# Fitting a nanobody to an RNA helicase

A glutamate on one of the target's helices stands out at this site, because a stretch of the binder's backbone forms hydrogen bonds with it. The target is an RNA helicase from Gammaproteobacteria, possibly just one domain, and the binder is a 126-residue nanobody. All structures and outcomes here are computed predictions, untested by experiment.

Target sequence: MDVKSLAAWMQLELEKQGCLYQDDVVDHAIKSCAEELLRENADGNQVIGRNTLDEFKKLNSETVVWVRPDKYWRFRVPEDEEGRDARG

Starting binder: QVQLQESGGGLVQAGGSLRLSCAASGNVDSILITGWYRQAPGKERELVASIDLLDTTDYADSVKGRFTISRDNAKNTVYLQMNSLKPEDTAVYYCAAILPGQGLINIDDESNYNYWGQGTQVTVSS

The predicted pose of the binder on its target:
């Protein structure tokens, strides 16, 4: 599994479920023997690497937001602020 | 916009083979899933096979073991290799694509497909 494959999986899972939690992406990467695609954040937790995030953003352009408090992605709604971040 | 163009249909004897091609043009990098549908005279359109960005495939039970879907990313083309053809495979075959932004997609739901080709006729004689 490489960066582009993980990003494709993220987009497909988001389309199937309507939302995608980062913890589920991390679990998938571990189960696929692709821990090199993960990094450790400042709190010592595993998160997805920046290269994978960049590829994922190419697949969803302006249609997906990151919900920072709950650490998941979902499709944008009209109430969302501009940009890729949302409060919930 | 995505445009899909089917080719490779025709007349073939039972037991024979055909390969259908679905060439995509336009915003092809956005295609998540490509599916082949078919519609026989007097019947509902049905999903035959699908392939996603990860090369995960799905097949209708009636074609498993006989049909193979594949993708050539360099040519932006999806193929349907049809072997051991039977008269009941006679139908118009349609290529269709699902793009991002649907949410809760179902490959068997025709309304989930954003773009459709014009169809290509396959006729299997006994």
């Amino acid at each position: 599994m490489d960066v582009k494959s993980l990003a494709a999986w993220m987009q497909l899972e988001l389309e199937k479920q309507g939302c995608l939690y980062q913890d589920d992406v991390v679990d998938h990467a571990i189960k696929s023997c692709a821990e090199e695609l993960l990094r450790e954040n400042a709190d010592g937790n595993q998160v997805i690497g920046r290269n994978t995030l960049d590829e994922f953003k190419k697949l969803n352009s302006e249609t997906v937001v990151w919900v920072r408090p709950d650490k998941y992605w979902r499709f944008r709604v009209p109430e969302d602020e501009e940009g890729r971040d949302a409060r919930g | 916009q995505v445009q899909l163009q089917e080719s490779g249909g025709g007349l073939v004897q039972a037991g024979g083979s055909l390969r259908l091609s679905c060439a995509a043009s336009g915003n092809v990098d956005s295609i998540l899933i490509t599916g082949w549908y078919r519609q026989a005279p007097g019947k509902e359109r049905e999903l035959v096979a699908s392939i996603d960005l990860l090369d995960t495939t799905d097949y209708a039970d009636s074609v498993k073991g006989r049909f193979t879907i594949s993708r050539d990313n360099a040519k932006n083309t999806v193929y349907l290799q049809m072997n051991s053809l039977k008269p009941e495979d006679t139908a118009v075959y349609y290529c269709a694509a699902i793009l991002p932004g649907q949410g809760l997609i179902n490959i068997d739901d025709e309304s989930n497909y954003n773009y459709w080709g014009q169809g290509t006729q396959v006729t299997v004689s006994s």

Numbering runs sequentially along each chain, without an antibody scheme. The glutamate is target E15, and binder residues G101 to I105 of CDR3 bond to it. CDR1 and CDR2 lie against the target's helical surface from S5 to E15. Every substitution is made in the binder, on the best design so far, called the template.

## Trial 1: L32I and D52E

Binder L32 in CDR1 rests against target Q11 and E15, and D52 in CDR2 touches target L12. Do L32I and D52E leave predicted binding unchanged?

Result: No, predicted binding goes down. The variant has no reliable pose, so its contacts cannot be read. Both substitutions keep the chemistry but alter the shape, which suggests that at least one position needs a close fit.

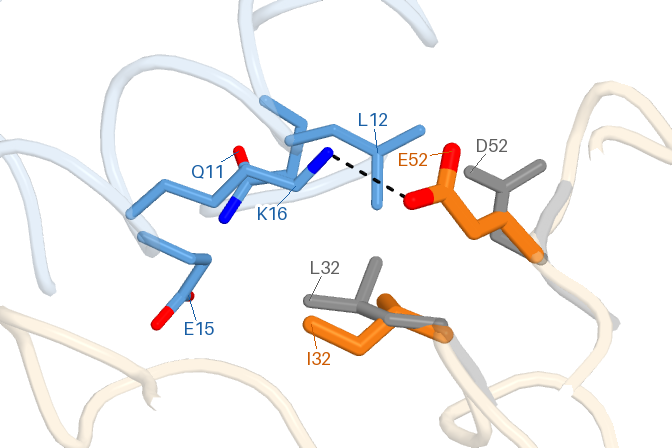
L32I and D52E near target Q11, L12, E15 and K16, with old side chains gray, new ones orange and target residues blue. Throughout, dashed lines are the polar contacts of just the one model drawn; the description keeps to bonds found in a majority of the models.

## Trial 2: L53Y and I105V

Binder L53 in CDR2 contacts target A8. I105 in CDR3 lies against target E15 and bonds to it backbone to backbone. Do L53Y and I105V reduce predicted binding?

Result: Yes, they reduce it sharply, and the pose becomes uncertain. Tyrosine may crowd the helix, or the shorter valine may cover too little of it.

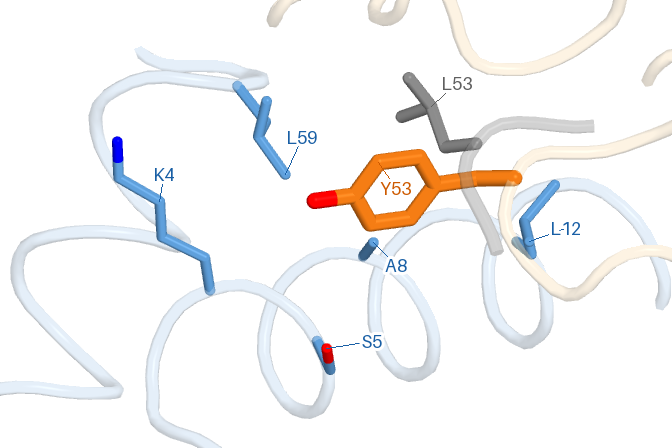
L53Y with target S5, A8, L12 and L59.

## Trial 3: L32Y, D52A and L54W

Binder L32 touches target Q11 and E15, D52 touches L12, and L54 in CDR2 spans S5, A8, W9 and L12. Is the L32Y, D52A, L54W variant predicted to bind more tightly than the template?

Result: No; predicted binding is far weaker, with no dependable placement. The aromatic rings may be too large for spaces that leucine fills, though losing the aspartate could also matter.

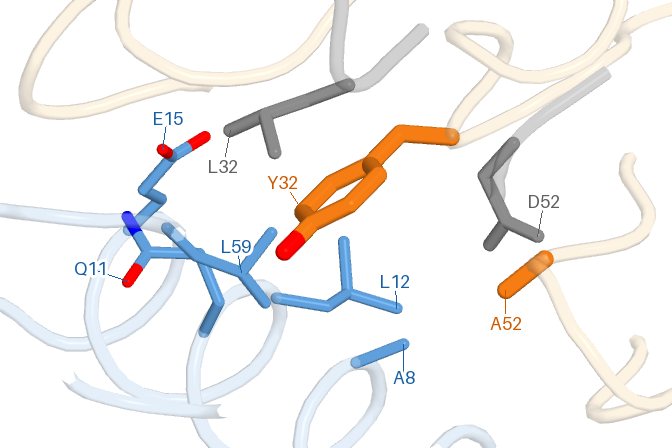
L32Y and D52A with target A8, Q11, L12 and E15.

## Trial 4: L32P, P100V and G101R

Binder L32 meets target Q11 and E15. In CDR3, P100 only grazes Q11, E15 and L59, while the G101 backbone bonds to E15. Is it true that L32P, P100V and G101R would impair predicted recognition?

Result: True, it is severely impaired, and no convincing pose emerges. Moving prolines and replacing a glycine change the shapes a backbone can adopt, so either loop may be distorted.

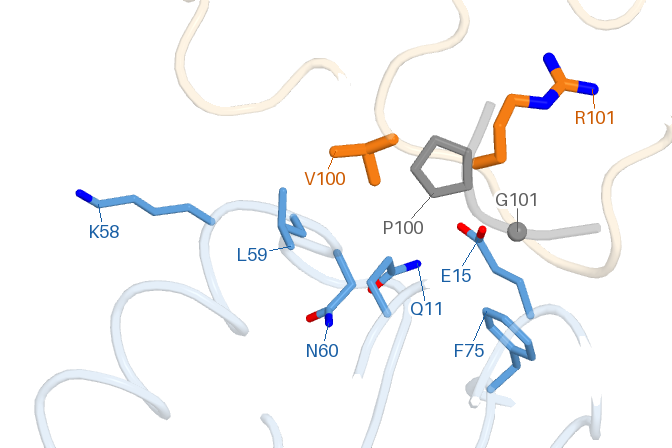
G101R and P100V with target Q11, E15, L59 and F75.

## Trial 5: D52S and P100F

Binder D52 lies against target L12, and P100 brushes Q11, E15 and L59. What is the predicted consequence of D52S with P100F?

Result: Greatly reduced binding in the prediction, with the placement in doubt. Phenylalanine may be too bulky here, or the aspartate may help organize CDR2.

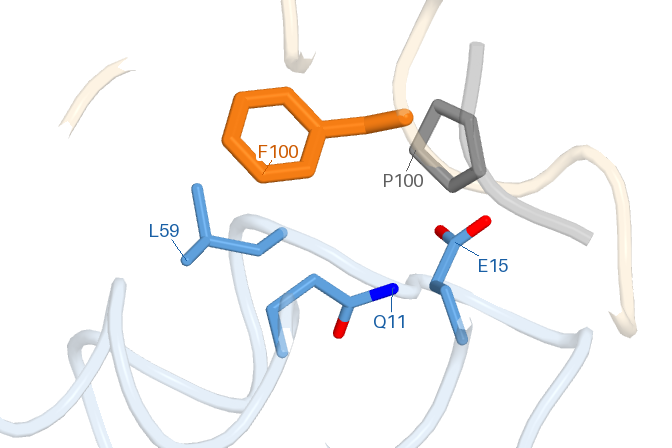
P100F with target Q11, E15 and L59.

## Trial 6: L32I and L54H

Binder L32 contacts target Q11 and E15, and L54 covers S5, A8, W9 and L12. Do L32I and L54H leave predicted binding unchanged?

Result: No, predicted binding falls steeply, and the pose is unreliable. Polar histidine seems a poor match for this mostly nonpolar patch, but L32I may contribute too.

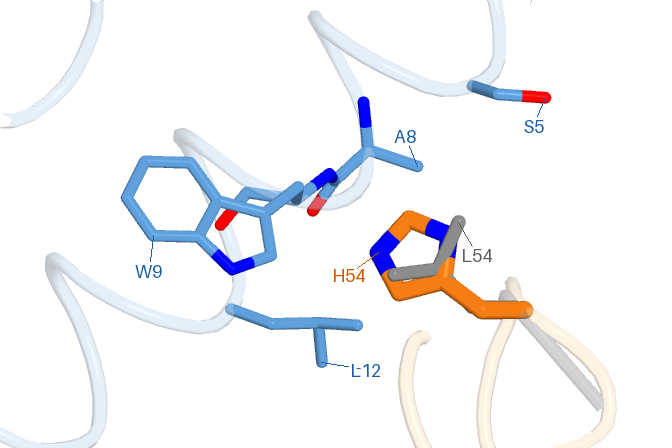
L54H, laid onto the template's pose, with target S5, A8, W9 and L12.

## Trial 7: P100L

Binder P100 makes only glancing contact with target Q11, E15 and L59. Does P100L reduce predicted binding?

Result: No, it increases it, and this variant becomes the template. L100 settles against target Q11 and L59, while binder L32 shifts its contact from Q11 to L12. Leucine probably reaches nonpolar surface that proline's compact ring leaves uncovered. The earlier valine and phenylalanine came with other substitutions, so they cannot be fairly compared with it.

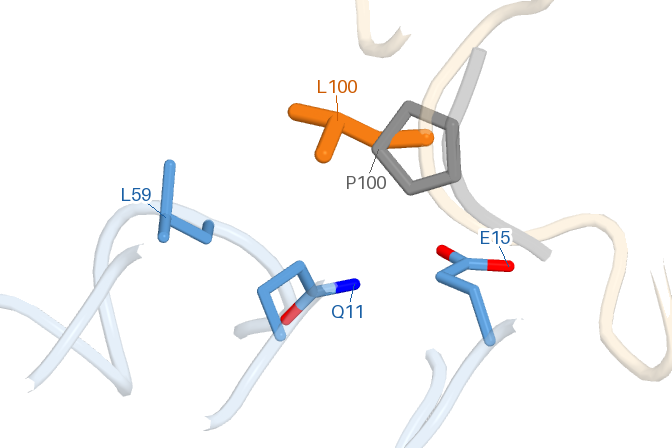
P100L with target Q11, E15 and L59.

## Trial 8: I33V

Binder I33 in CDR1 has no lasting contact with the target. Is the I33V variant predicted to bind more tightly than the template?

Result: No, predicted binding is essentially unchanged, and the template keeps I33. Valine also stays clear of the target, so the missing methyl group apparently matters little.

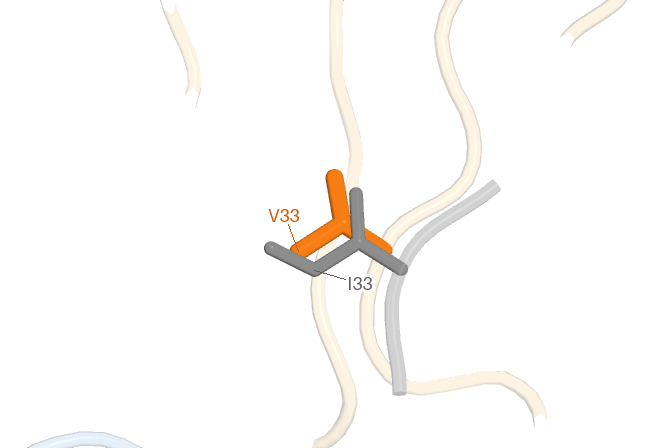
I33V, with no target residue close enough to draw.

## Trial 9: L32T

Binder L32 now rests on target L12 and E15. Is it true that L32T would impair predicted recognition?

Result: True, it is badly impaired, and the binder has no trustworthy pose. This time position 32 alone is responsible. Threonine is shorter, more polar and branched next to the backbone, so it probably cannot reproduce leucine's fit against target L12.

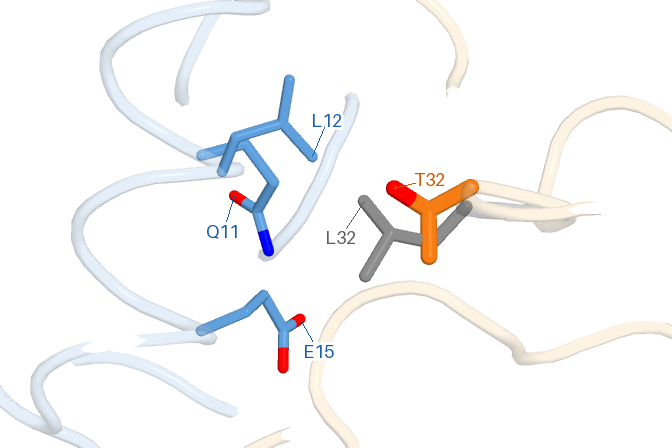
L32T, laid onto the template's pose, with target Q11, L12 and E15.

## Trial 10: L32Q, L54P and L104F

Binder L32 touches target L12 and E15, and L54 covers S5, A8, W9 and L12. L104 in CDR3 bonds to the E15 backbone and leans on Q17 and G18. What do L32Q, L54P and L104F do to predicted binding?

Result: They weaken it greatly, leaving no clear pose. Polar glutamine and rigid proline each replace a leucine on the helix, so the loss says little about L104F.

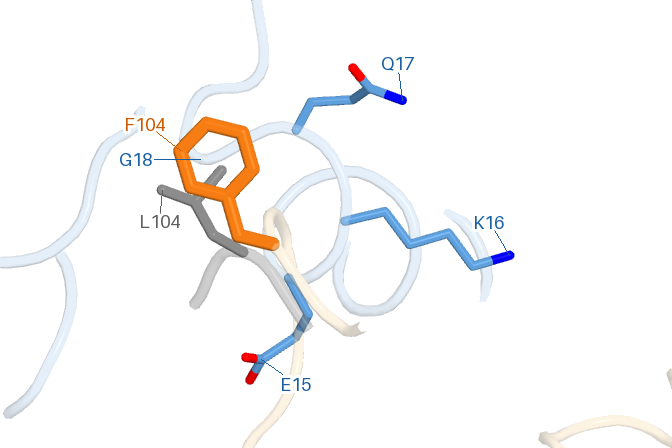
L104F, laid onto the template's pose, with target E15, K16, Q17 and G18.

## Trial 11: L104G, I105L and N114K

Binder L104 and I105 both bond to the backbone of target E15. L104 also touches Q17 and G18, and I105 touches E15 and K16. N114, further along CDR3, has no persistent target contact. Do L104G, I105L and N114K leave predicted binding unchanged?

Result: No, predicted binding goes up greatly, and all three enter the template. G104 gives up Q17 and G18 but keeps its backbone bond, L105 keeps the isoleucine's contacts, and K114 stays away from the target.

These contacts do not explain the gain, and no single substitution can be credited. Glycine may let the loop turn more easily around E15, or leucine may fit the helix better.

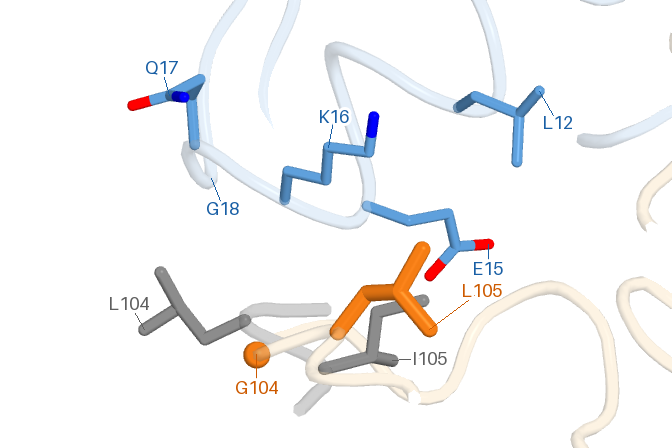
I105L and L104G with target L12, E15, K16, Q17 and G18.

## Trial 12: I33V and D58N

Neither binder I33 in CDR1 nor D58 in CDR2 touches the target consistently. Do I33V and D58N reduce predicted binding?

Result: No, they increase it, and both join the template. Neither new residue makes a stable target contact, so the interface offers no explanation. I33V was neutral on an earlier template, which points toward D58N without isolating it. Removing a negative charge might suit this target, which is acidic overall.

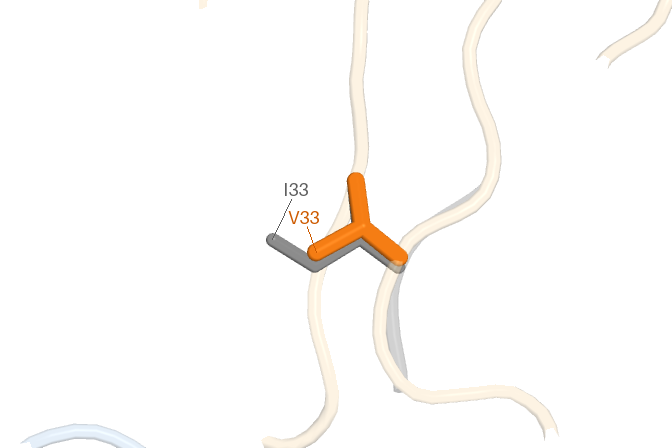
I33V, with no target residue within drawing range.

## Trial 13: L53I

Binder L53 sits against target A8. Is the L53I variant predicted to bind more tightly than the template?

Result: No, predicted binding is about the same, so L53 stays. Isoleucine keeps the A8 contact and also reaches L12. The position seems to accept either shape, and an added contact need not bring a gain.

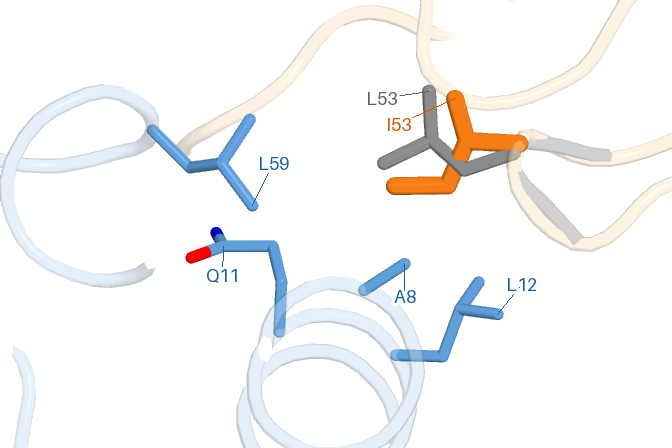
L53I with target A8, Q11, L12 and L59.

## Trial 14: L32Y, L53M and G103S

Binder L32 contacts target L12 and E15, L53 contacts A8, and the G103 backbone in CDR3 bonds to E15. Is it true that L32Y, L53M and G103S would impair predicted recognition?

Result: True, it is heavily impaired, with no credible placement. Given trial 9, replacing L32 is a likely cause, although the other substitutions cannot be cleared.

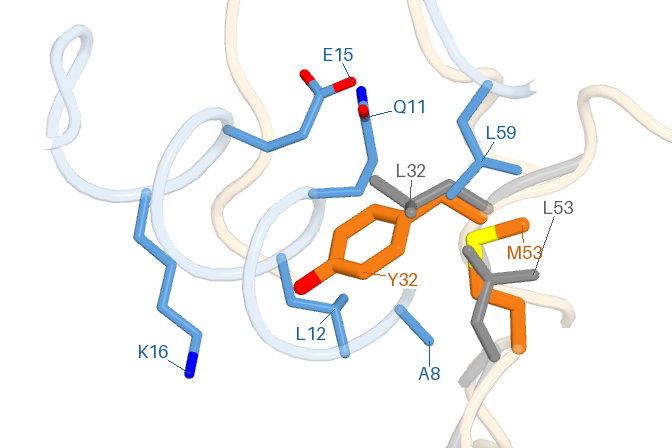
L32Y and L53M, laid onto the template's pose, with target A8, Q11, L12 and E15.

## Trial 15: L32R and L105M

Binder L32 lies on target L12 and E15. L105 touches E15 and K16 and bonds to the E15 backbone. How do L32R and L105M affect predicted binding?

Result: They reduce it drastically, and the pose is uncertain. Arginine brings charge to a nonpolar contact, and flexible methionine may fit less snugly than leucine. This trial cannot separate the two effects.

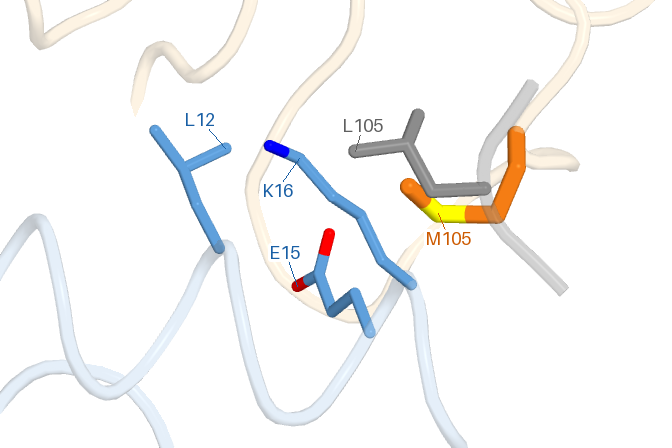
L105M with target L12, E15 and K16.

## Trial 16: G103N

Binder G103 bonds to target E15 through its backbone. Does G103N leave predicted binding unchanged?

Result: No, predicted binding goes down. N103 touches target F75, but its hydrogen bond to E15 is gone. A side chain here probably pulls the backbone out of position, and the new contact does not compensate.

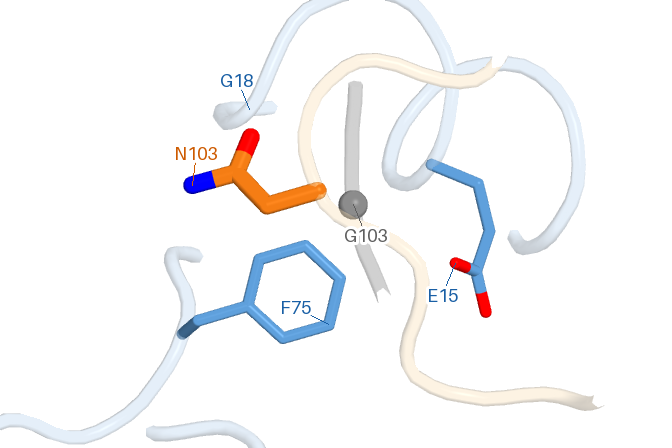
G103N with target E15, G18 and F75.

## Trial 17: I98M and L105I

Binder I98 in CDR3 has no regular target contact, while L105 bonds to the target's E15 backbone and rests on E15 and K16. Do I98M and L105I reduce predicted binding?

Result: Yes, they reduce it, and the template stands. I105 keeps the same contacts and M98 gains none, so the cause is not visible there. A preference for leucine at 105 would agree with trial 11, but methionine could instead unsettle the loop's base.

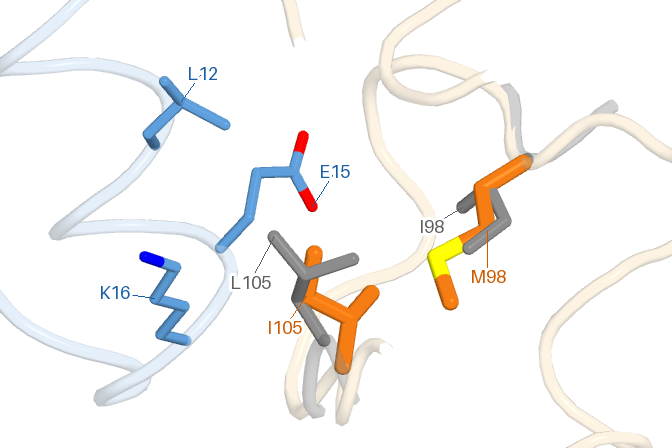
L105I and I98M with target L12, E15 and K16.

## Trial 18: L32R

Binder L32 nestles against target L12 and E15. Is the L32R variant predicted to bind more tightly than the template?

Result: No; predicted binding is much weaker, with no reliable pose. L32R alone could therefore account for trial 15, leaving the effect of L105M unknown. Although arginine could in principle pair with target E15, this position appears to need leucine's nonpolar shape.

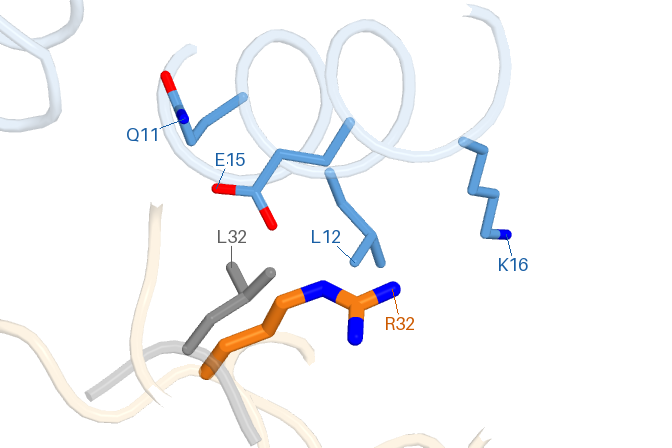
L32R with target Q11, L12, E15 and K16.

## The final design

The best design is the template from trial 12, carrying I33V, D58N, P100L, L104G, I105L and N114K. It is predicted to bind far better than the starting nanobody, and its interface is modelled with confidence.

Final binder: QVQLQESGGGLVQAGGSLRLSCAASGNVDSILVTGWYRQAPGKERELVASIDLLDTTNYADSVKGRFTISRDNAKNTVYLQMNSLKPEDTAVYYCAAILLGQGGLNIDDESNYKYWGQGTQVTVSS

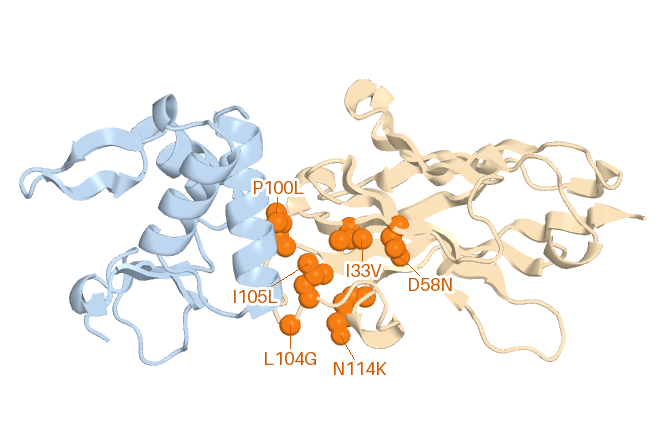
The final complex, with the target pale blue, the binder pale orange and side chains that differ from the start as orange spheres.

## What this target wants

The predictions favor a binder loop that offers its backbone to target E15, here through positions 101 to 105. Glycine suits 103, where asparagine loses the bond. Glycine at 104 and leucine at 105 belong to the largest gain, though they were introduced together with N114K.

Along the helices, the predictions favor medium-sized aliphatic side chains: binder L32 against target L12 and E15, L100 against Q11 and L59, and leucine or isoleucine at 53 against A8. Binder L54, covering S5, A8, W9 and L12, and D52, beside L12, are also worth keeping, although neither was changed alone.

Above all, the predictions argue against replacing L32, since every variant that did so fared worse. They also discourage trading an E15 backbone bond for a peripheral contact and, less firmly, putting aromatic rings where leucines meet the helix.